# Fitting a minibinder to a carboxymuconolactone decarboxylase-like protein

The site on this bacterial carboxymuconolactone decarboxylase-like domain-containing protein posed a problem of mixed chemistry. Its helices presented tyrosine, leucine and methionine side chains among lysines, amides and acids. A binder had to cover the nonpolar surface without stripping water from polar groups and leaving them unpaired.

Target sequence: MNYAKISPKIMNPLYKCYDEIQKCELDQSLILLVEMRTSQINGCAYCCRLHAEMGRKLGIEEEKLDKLPGWFNSRIYNQKEVLALEWCEALTIGLRDKDLNDLRERLEELFSEKELVDLTSAISVMNALNRMAISIGDHS

Starting minibinder, 69 residues: GSYELSPKLRERIEAALEAAEEEEDFSFEFVMAVAILRYYAKKGKSVESDEELEDLIDAVANNDFEDDQ

The predicted pose of the binder on its target:
């Protein structure tokens, strides 16, 4: 179903939140990698396609995009990227069963409080958009 | 890094967002396209205008994202 047209009063604020995340000071290439990885984890083929197209237009190295499904065994991601990818994994897969304290402390060493809120928000919003698309969306 | 947005592109982005808000006509395709244009504007990229980029600017300006669902 076209849920954005059916319920714009609920969906529009969510899309506006997505736009605000793209305006924040956190590195936008980092946000894209995290959003794309979150979409891969959730199996949102539509979101994966859109983020892959966006990543190529933003000039992110093709190897970083291609290796993202196996990021944990790759050496091409910098320290901030590795922690952000660990964070999106932890927040997306089995969250109720995770002890986040150690990972959060490691993130706090590299990200300011505002950056960590913005990163966590980006992951949270992407999960919400993934869920809408894969559950009641009509995109392939 | 902080980059200055191109004044014209920034104005077009904000006008498109304002119109989408007034018409209650957001979509994910629209906000993704806006995100791409924000990135180009922030980078200050001296990119040769290409047909794909110009088409994206026009699509955002008109909010022309087909969704036949």
């Amino acid at each position: 179903m076209n849920y954005a047209k059916i319920s714009p009063k609920i969906m529009n604020p969510l899309y506006k939140c997505y736009d605000e995340i793209q305006k924040c000071e956190l590195d936008q290439s980092l946000i894209l990698l995290v959003e794309m990885r979150t979409s891969q984890i959730n199996g949102c083929a539509y979101c994966c396609r859109l983020h892959a197209e966006m990543g190529r237009k933003l000039g992110i190295e093709e190897e970083k995009l291609d290796k993202l499904p196996g990021w944990f065994n790759s050496r091409i991601y910098n320290q901030k990227e590795v922690l952000a990818l660990e964070w999106c994994e932890a927040l997306t897969i089995g969250l109720r069963d995770k002890d986040l304290n150690d990972l959060r402390e490691r993130l706090e060493e590299l990200f300011s409080e505002k950056e960590l809120v913005d990163l966590t928000s980006a992951i949270s919003v992407m999960n919400a958009l993934n869920r809408m698309a894969i559950s009641i969306g009509d995109h392939s | 890094g902080s980059y200055e947005l191109s004044p014209k592109l920034r104005e077009r982005i904000e006008a498109a967002l304002e119109a989408a808000e007034e018409e209650e006509d957001f979509s994910f395709e629209f906000v993704m396209a806006v995100a791409i244009l924000r990135y180009y504007a922030k980078k200050g990229k001296s990119v040769e205008s290409d047909e794909e980029l110009e088409d994206l600017i026009d699509a955002v300006a008109n909010n022309d994202f087909e969704d036949d669902q």

All structures and outcomes here were computed, and none was measured in an experiment. Each step mutated the parent sequence, meaning the best design so far, and was judged against it.

## The second helix and the helical face opposite

The first step, Val31→Leu, changed a binder residue that rested on target Tyr15 and Tyr18. Against the parent sequence, it was predicted to leave binding about unchanged. Leucine touched target Tyr15 and Asp19, while the binder's first helix lost contacts and its Val47 and Glu48 reached target Lys57. These shifts may have cancelled out, and valine stayed.

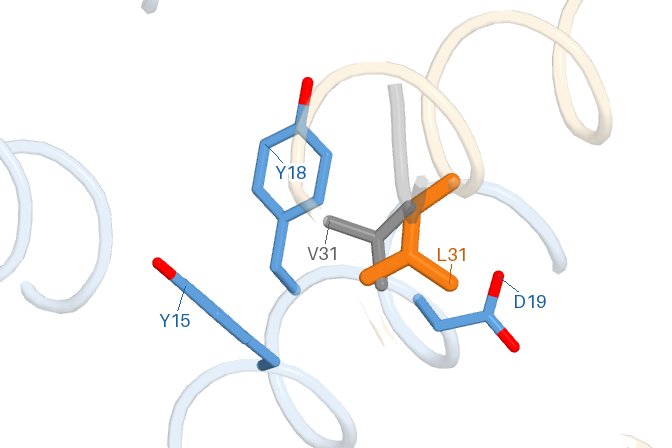
Val31→Leu, with the old side chain gray, the new one orange, and target Tyr15, Tyr18 and Asp19 blue. Here and below, any dashes link polar atoms that lie close in one sampled model; the text counts only contacts that most of the models share.

Phe28→Trp + Arg38→Asn altered a binder ring lodged among target Tyr15, Tyr18, Cys47, Leu50, Met126 and Leu129, and an arginine paired with target Asp19. The modelled interaction suffered badly, and the binder could not be placed reliably. Crowding by the larger ring or loss of the salt bridge could have been responsible.

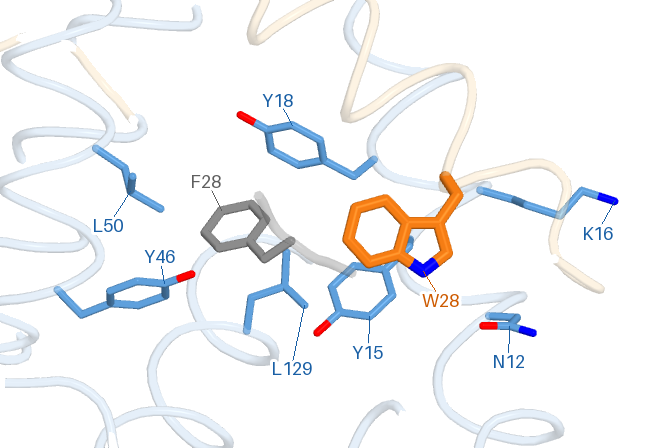
Phe28→Trp laid onto the parent's pose, near target Tyr15, Tyr18, Leu50 and Leu129.

In Ala35→Phe + Asp67→Leu, the binder's alanine had sat against target Gln22 and Met54, while its aspartate only grazed target Asn2. The computed verdict was severe impairment, with no dependable bound arrangement. A bulky ring in the space of a methyl group seemed the likelier cause, although neither mutation was tested alone.

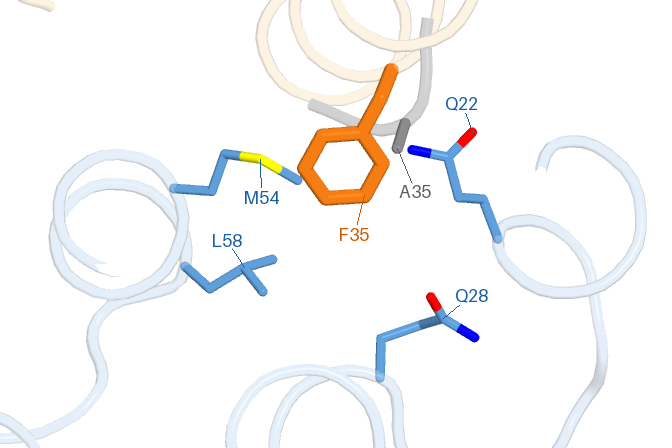
Ala35→Phe beside target Gln22, Gln28, Met54 and Leu58.

Ala35→Met + Lys42→Val replaced the same alanine and a binder lysine that hydrogen-bonded to the backbone of target Cys24. The prediction: a worse binder. Its placement was again uncertain. Methionine may also have been too large, but valine could not supply the lysine's hydrogen bond, so the cause remained ambiguous.

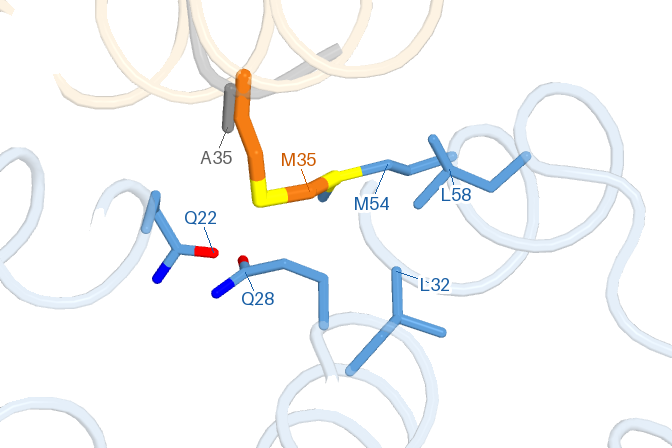
Ala35→Met with target Gln22, Gln28, Leu32, Met54 and Leu58.

Ile36→Glu put a charge where the binder leaned on target Met54 and Lys57. Compared with the parent sequence, it produced roughly equivalent predicted binding. Glutamate kept both neighbours and formed a salt bridge with the lysine, perhaps just repaying the cost of partly burying an acid. Isoleucine was retained.

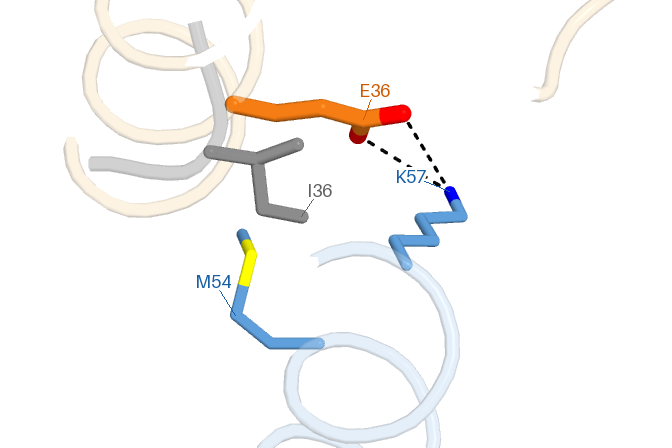
Ile36→Glu next to target Met54 and Lys57.

Tyr39→Gln removed a binder ring that lay against target Leu58 and hydrogen-bonded to its backbone. The mutation was predicted to make a better binder and entered the parent sequence. Glutamine touched target Gln28 and Leu58. Elsewhere, binder Glu24 gained a backbone hydrogen bond to target Asn12, while the first helix lost contacts with target Lys16 and Asp19. The slimmer, neutral side chain may have let the binder settle more comfortably.

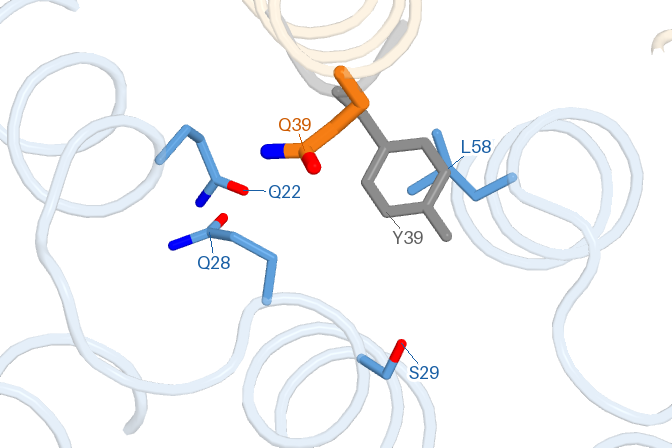
Tyr39→Gln among target Gln22, Gln28, Ser29 and Leu58.

## The tail and the loops

Asp68→Asn neutralized a residue in the binder's tail that merely brushed target Asn2 and Asp138. The modelled interaction was essentially unaffected, and the mutation was not kept. Asparagine found no lasting partner, suggesting that this position contributed little.

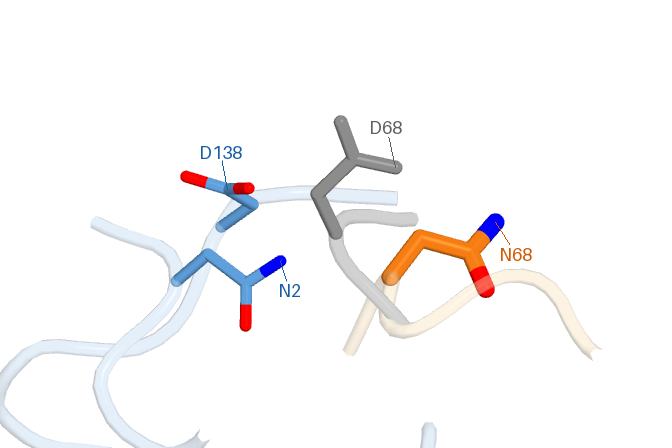
Asp68→Asn near target Asn2 and Asp138.

Ser46→Asp added a charge at a binder loop position with no persistent target contact. The predicted verdict was impairment. Aspartate did not engage the target either, but packing was lost between binder Phe26 and target Lys16, and between binder Tyr40 and target Lys57. An altered loop shape was possible, though no direct contact explained the result.

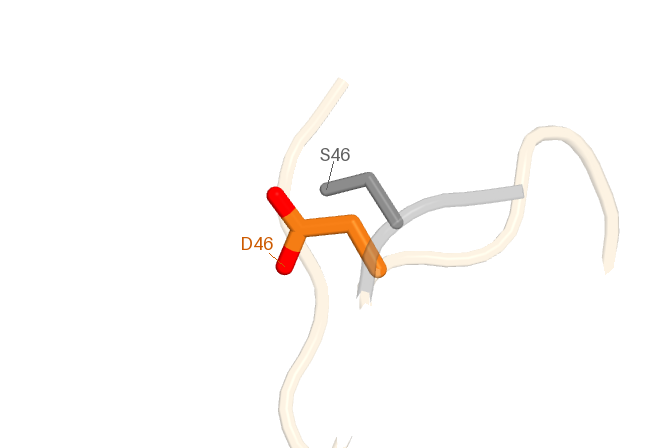
Ser46→Asp in the binder, with no target residue near enough to draw.

Phe26→Tyr added a hydroxyl to a binder ring lying across target Asn12, Tyr15 and Lys16. The computed result: no appreciable change in binding. Tyrosine still lay on the latter two and made a backbone hydrogen bond to target Asn12. The hydroxyl seemed to be tolerated without adding much, and phenylalanine stayed.

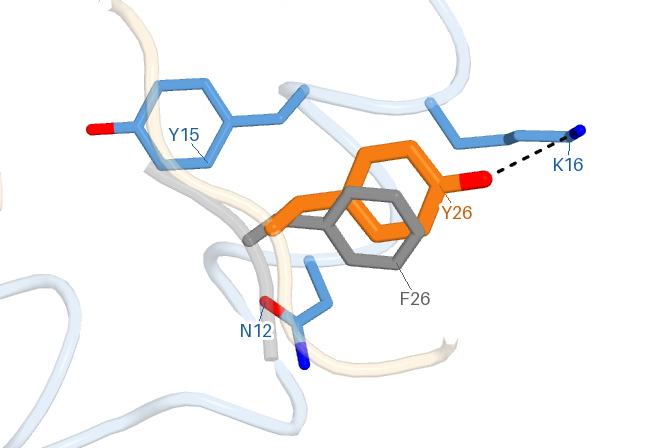
Phe26→Tyr against target Asn12, Tyr15 and Lys16.

## The nonpolar pocket and its polar surroundings

Arg38→Lys kept the charge of a binder residue that bridged to target Asp19 while lying against the positive target Lys23. Relative to the parent sequence, it produced looser predicted binding. The salt bridge vanished while the like charge stayed close, and binder Tyr40 lost its hydrogen bond to the target. Arginine's longer reach probably mattered for meeting the acid.

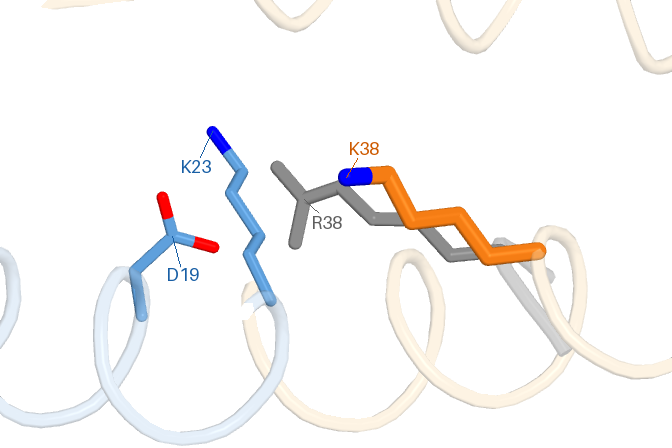
Arg38→Lys with target Asp19 and Lys23.

Phe28→Tyr modified the binder ring then enclosed by target Tyr15, Tyr18, Leu50, His51, Met126 and Leu129. It was predicted to leave a poorer binder than the parent sequence. Tyrosine lost target Tyr18, His51 and Met126 and met target Tyr46 and Cys47 instead. The ring may have shifted because its hydroxyl was costly to bury in a largely nonpolar pocket.

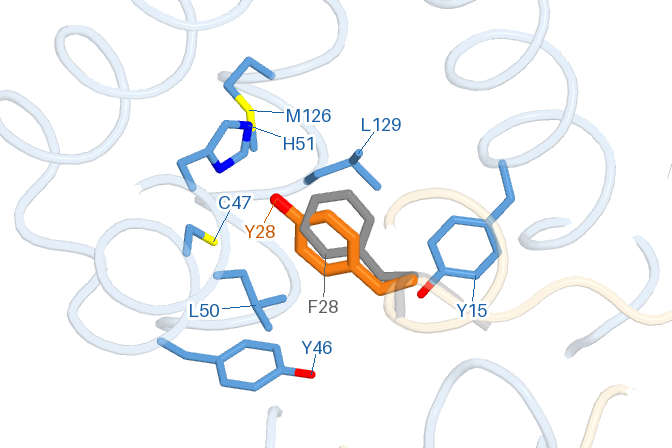
Phe28→Tyr among target Tyr15, Tyr46, Cys47, Leu50, His51, Met126 and Leu129.

Gln39→Lys exchanged the binder amide beside target Gln28 and Leu58 for a charged amine. The predicted interaction suffered. Lysine kept those neighbours, reached target Met54 and hydrogen-bonded to target Gln22, so the contacts did not account for the decline. One possibility was the cost of holding a charge against nonpolar side chains.

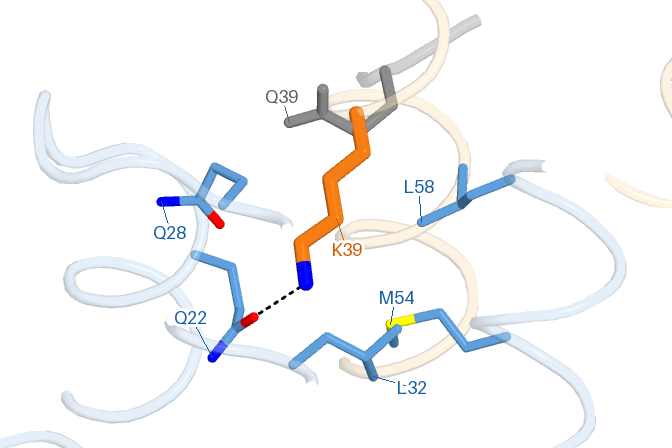
Gln39→Lys beside target Gln22, Gln28, Met54 and Leu58.

Tyr40→Gln + Ser46→Asn changed the binder tyrosine that lay along target Lys57 and hydrogen-bonded to its backbone, together with the noncontacting loop serine. The computed verdict was weaker binding. Gln40 scarcely reached that lysine, Asn46 stayed clear of the target, and the binder shifted, bringing its first helix against target Asp19 and Lys23. Losing the tyrosine was a plausible cause, but position 46 had already appeared sensitive by itself.

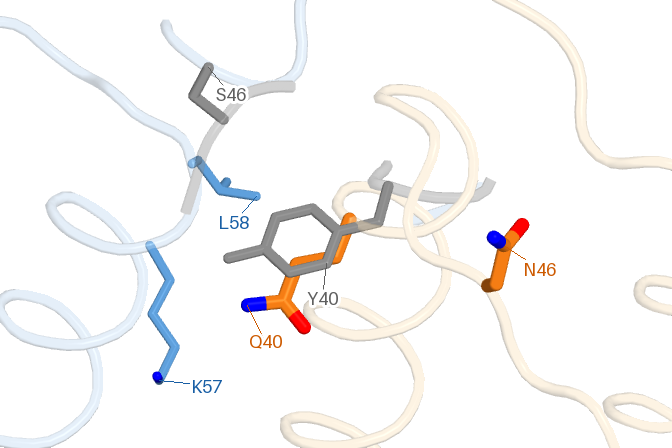
Tyr40→Gln + Ser46→Asn with target Lys57 and Leu58.

Arg38→Asp reversed the binder charge facing target Asp19 and Lys23. The prediction: a far worse binder, with no trustworthy placement. An acid might have suited the lysine, but it could not pair with the aspartate and probably repelled it. As with the lysine variant, the evidence pointed to the value of arginine's salt bridge.

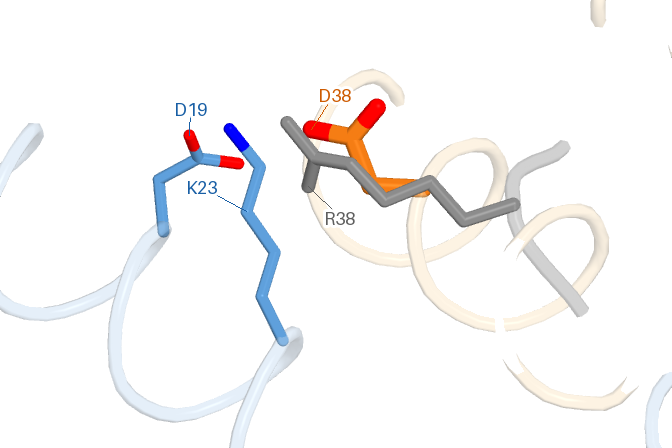
Arg38→Asp near target Asp19 and Lys23.

Asp67→His replaced a binder tail residue that by then hydrogen-bonded to target Asn2 and paired with target Lys5. It produced modelled binding about equal to that of the parent sequence and was not adopted. Histidine rested on target His139 instead, suggesting that the tail's contacts were easily traded.

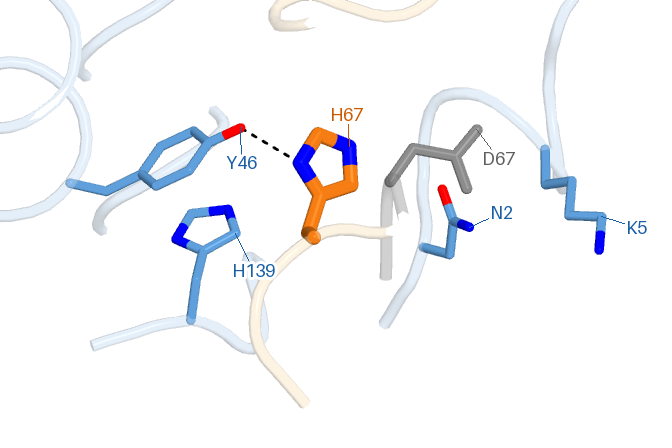
Asp67→His with target Asn2, Lys5, Tyr46 and His139.

Phe28→Val shortened the binder side chain that reached target Leu50, Met126 and Leu129 in the pocket. Against the parent sequence, it was predicted to leave a much poorer binder. No reliable complex emerged. Although nonpolar, the short, branched valine probably could not fill the space.

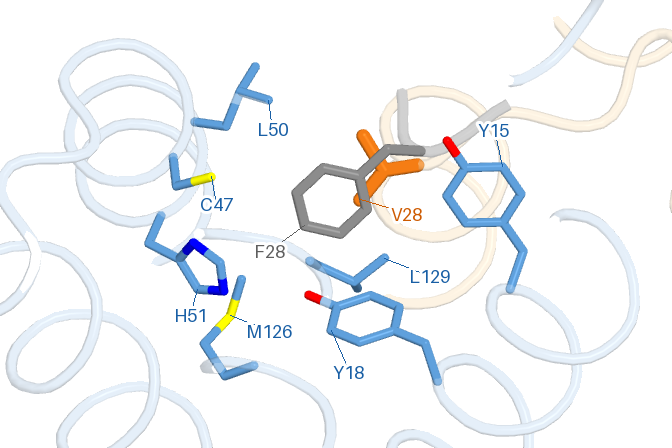
Phe28→Val among target Tyr15, Tyr18, Leu50, Met126 and Leu129.

## Both ends of the second helix

Glu48→Leu changed a binder residue in the loop after the second helix that had no steady target partner. The predicted interaction benefited, and the mutation joined the parent sequence. Leucine settled against target Lys57. A lysine carries a hydrocarbon stem beneath its charge, and covering that stem may have extended the packing already supplied by binder Ile36 and Tyr40.

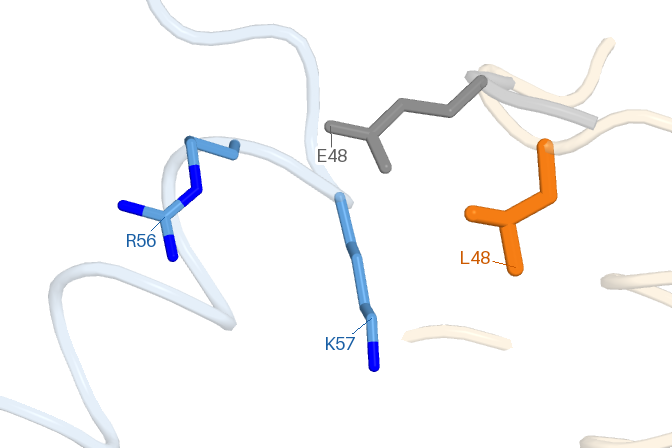
Glu48→Leu beside target Arg56 and Lys57.

Phe26→Leu + Phe28→Met replaced two binder rings, the first on target Tyr15 and Lys16 and the second in the pocket. The computed verdict was improvement, and both were carried forward. Leu26 touched target Asn12, Tyr15 and Lys16, Met28 touched target Tyr15, Tyr18, Leu50 and Leu129, and binder Glu29 gained packing against target Tyr46. Methionine no longer met target His51 or Met126, so the gain may have reflected an easier fit of flexible side chains. Neither mutation could be credited alone.

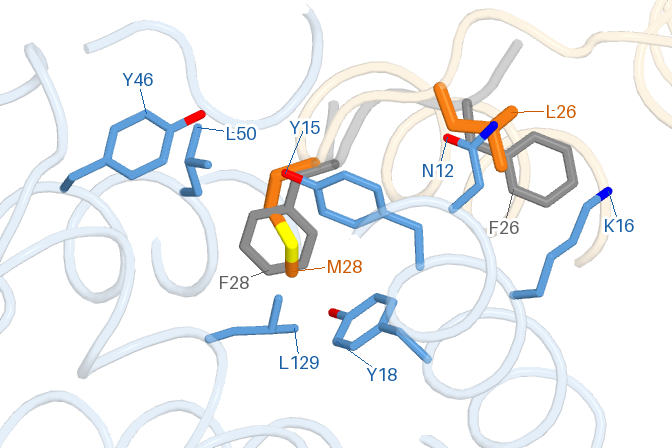
Phe26→Leu + Phe28→Met with target Asn12, Tyr15, Lys16, Tyr18, Leu50 and Leu129.

Met28→Ala + Tyr40→Gly cut back the binder's pocket residue and removed its ring alongside target Lys57. The modelled result: a far worse binder. Ala28 only skimmed target Tyr15 and Tyr18, and Gly40 held no stable contact. Lost packing at either site could have contributed, as could glycine's tendency to loosen a helix.

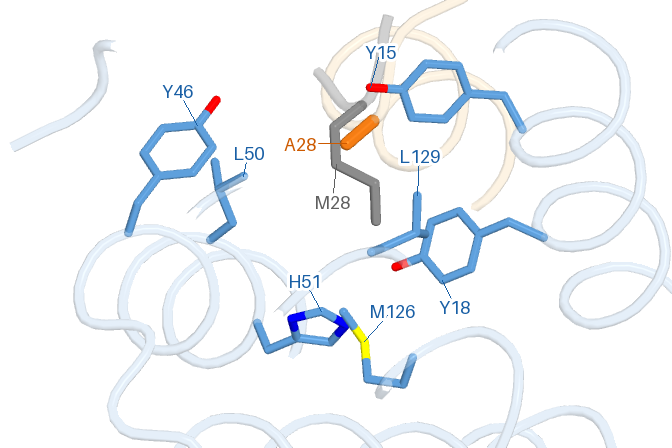
Met28→Ala near target Tyr15, Tyr18, Leu50, Met126 and Leu129.

## The whole interface

The best design carried Phe26→Leu + Phe28→Met + Tyr39→Gln + Glu48→Leu. It was predicted to bind far better than the starting minibinder, and its interface was modelled with confidence.

Final sequence: GSYELSPKLRERIEAALEAAEEEEDLSMEFVMAVAILRQYAKKGKSVLSDEELEDLIDAVANNDFEDDQ

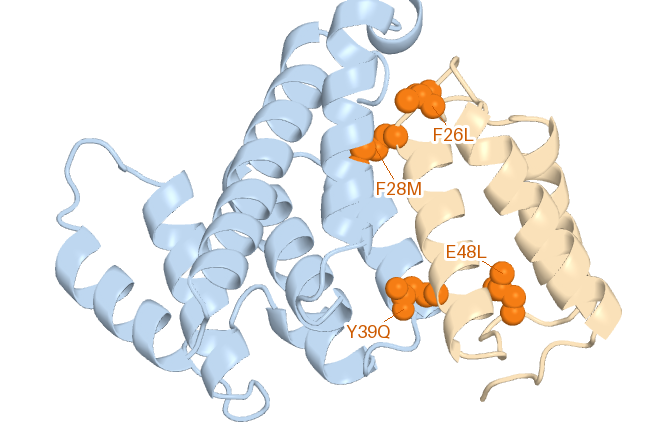
The final complex, with the target pale blue, the binder pale orange, and side chains that differ from the start as orange spheres.

The predictions favored an interface carried by the binder's second helix and its flanking loops. Position 28 called for a sizeable nonpolar side chain, methionine or phenylalanine, against target Tyr15, Tyr18, Leu50 and Leu129. The best combination paired methionine there with leucine at 26. Binder Met32 continued this packing toward target Met54, although it was never varied.

Around that core, the models favored binder Arg38 to reach target Asp19, a neutral Gln39 beside target Leu58, and Leu48 against target Lys57. Keeping the binder's small Ala35 and aromatic Tyr40 also appeared preferable, with the caution that both were changed only in paired mutations.

The predictions argued against a short or hydroxyl-bearing side chain at binder position 28, lysine or aspartate at 38, lysine at 39, and aspartate at 46. Single mutations at 31, at 36 and in the tail made little difference. An added salt bridge or hydrogen bond did not guarantee a gain, and the predicted improvements all came with uncharged side chains that packed against the target.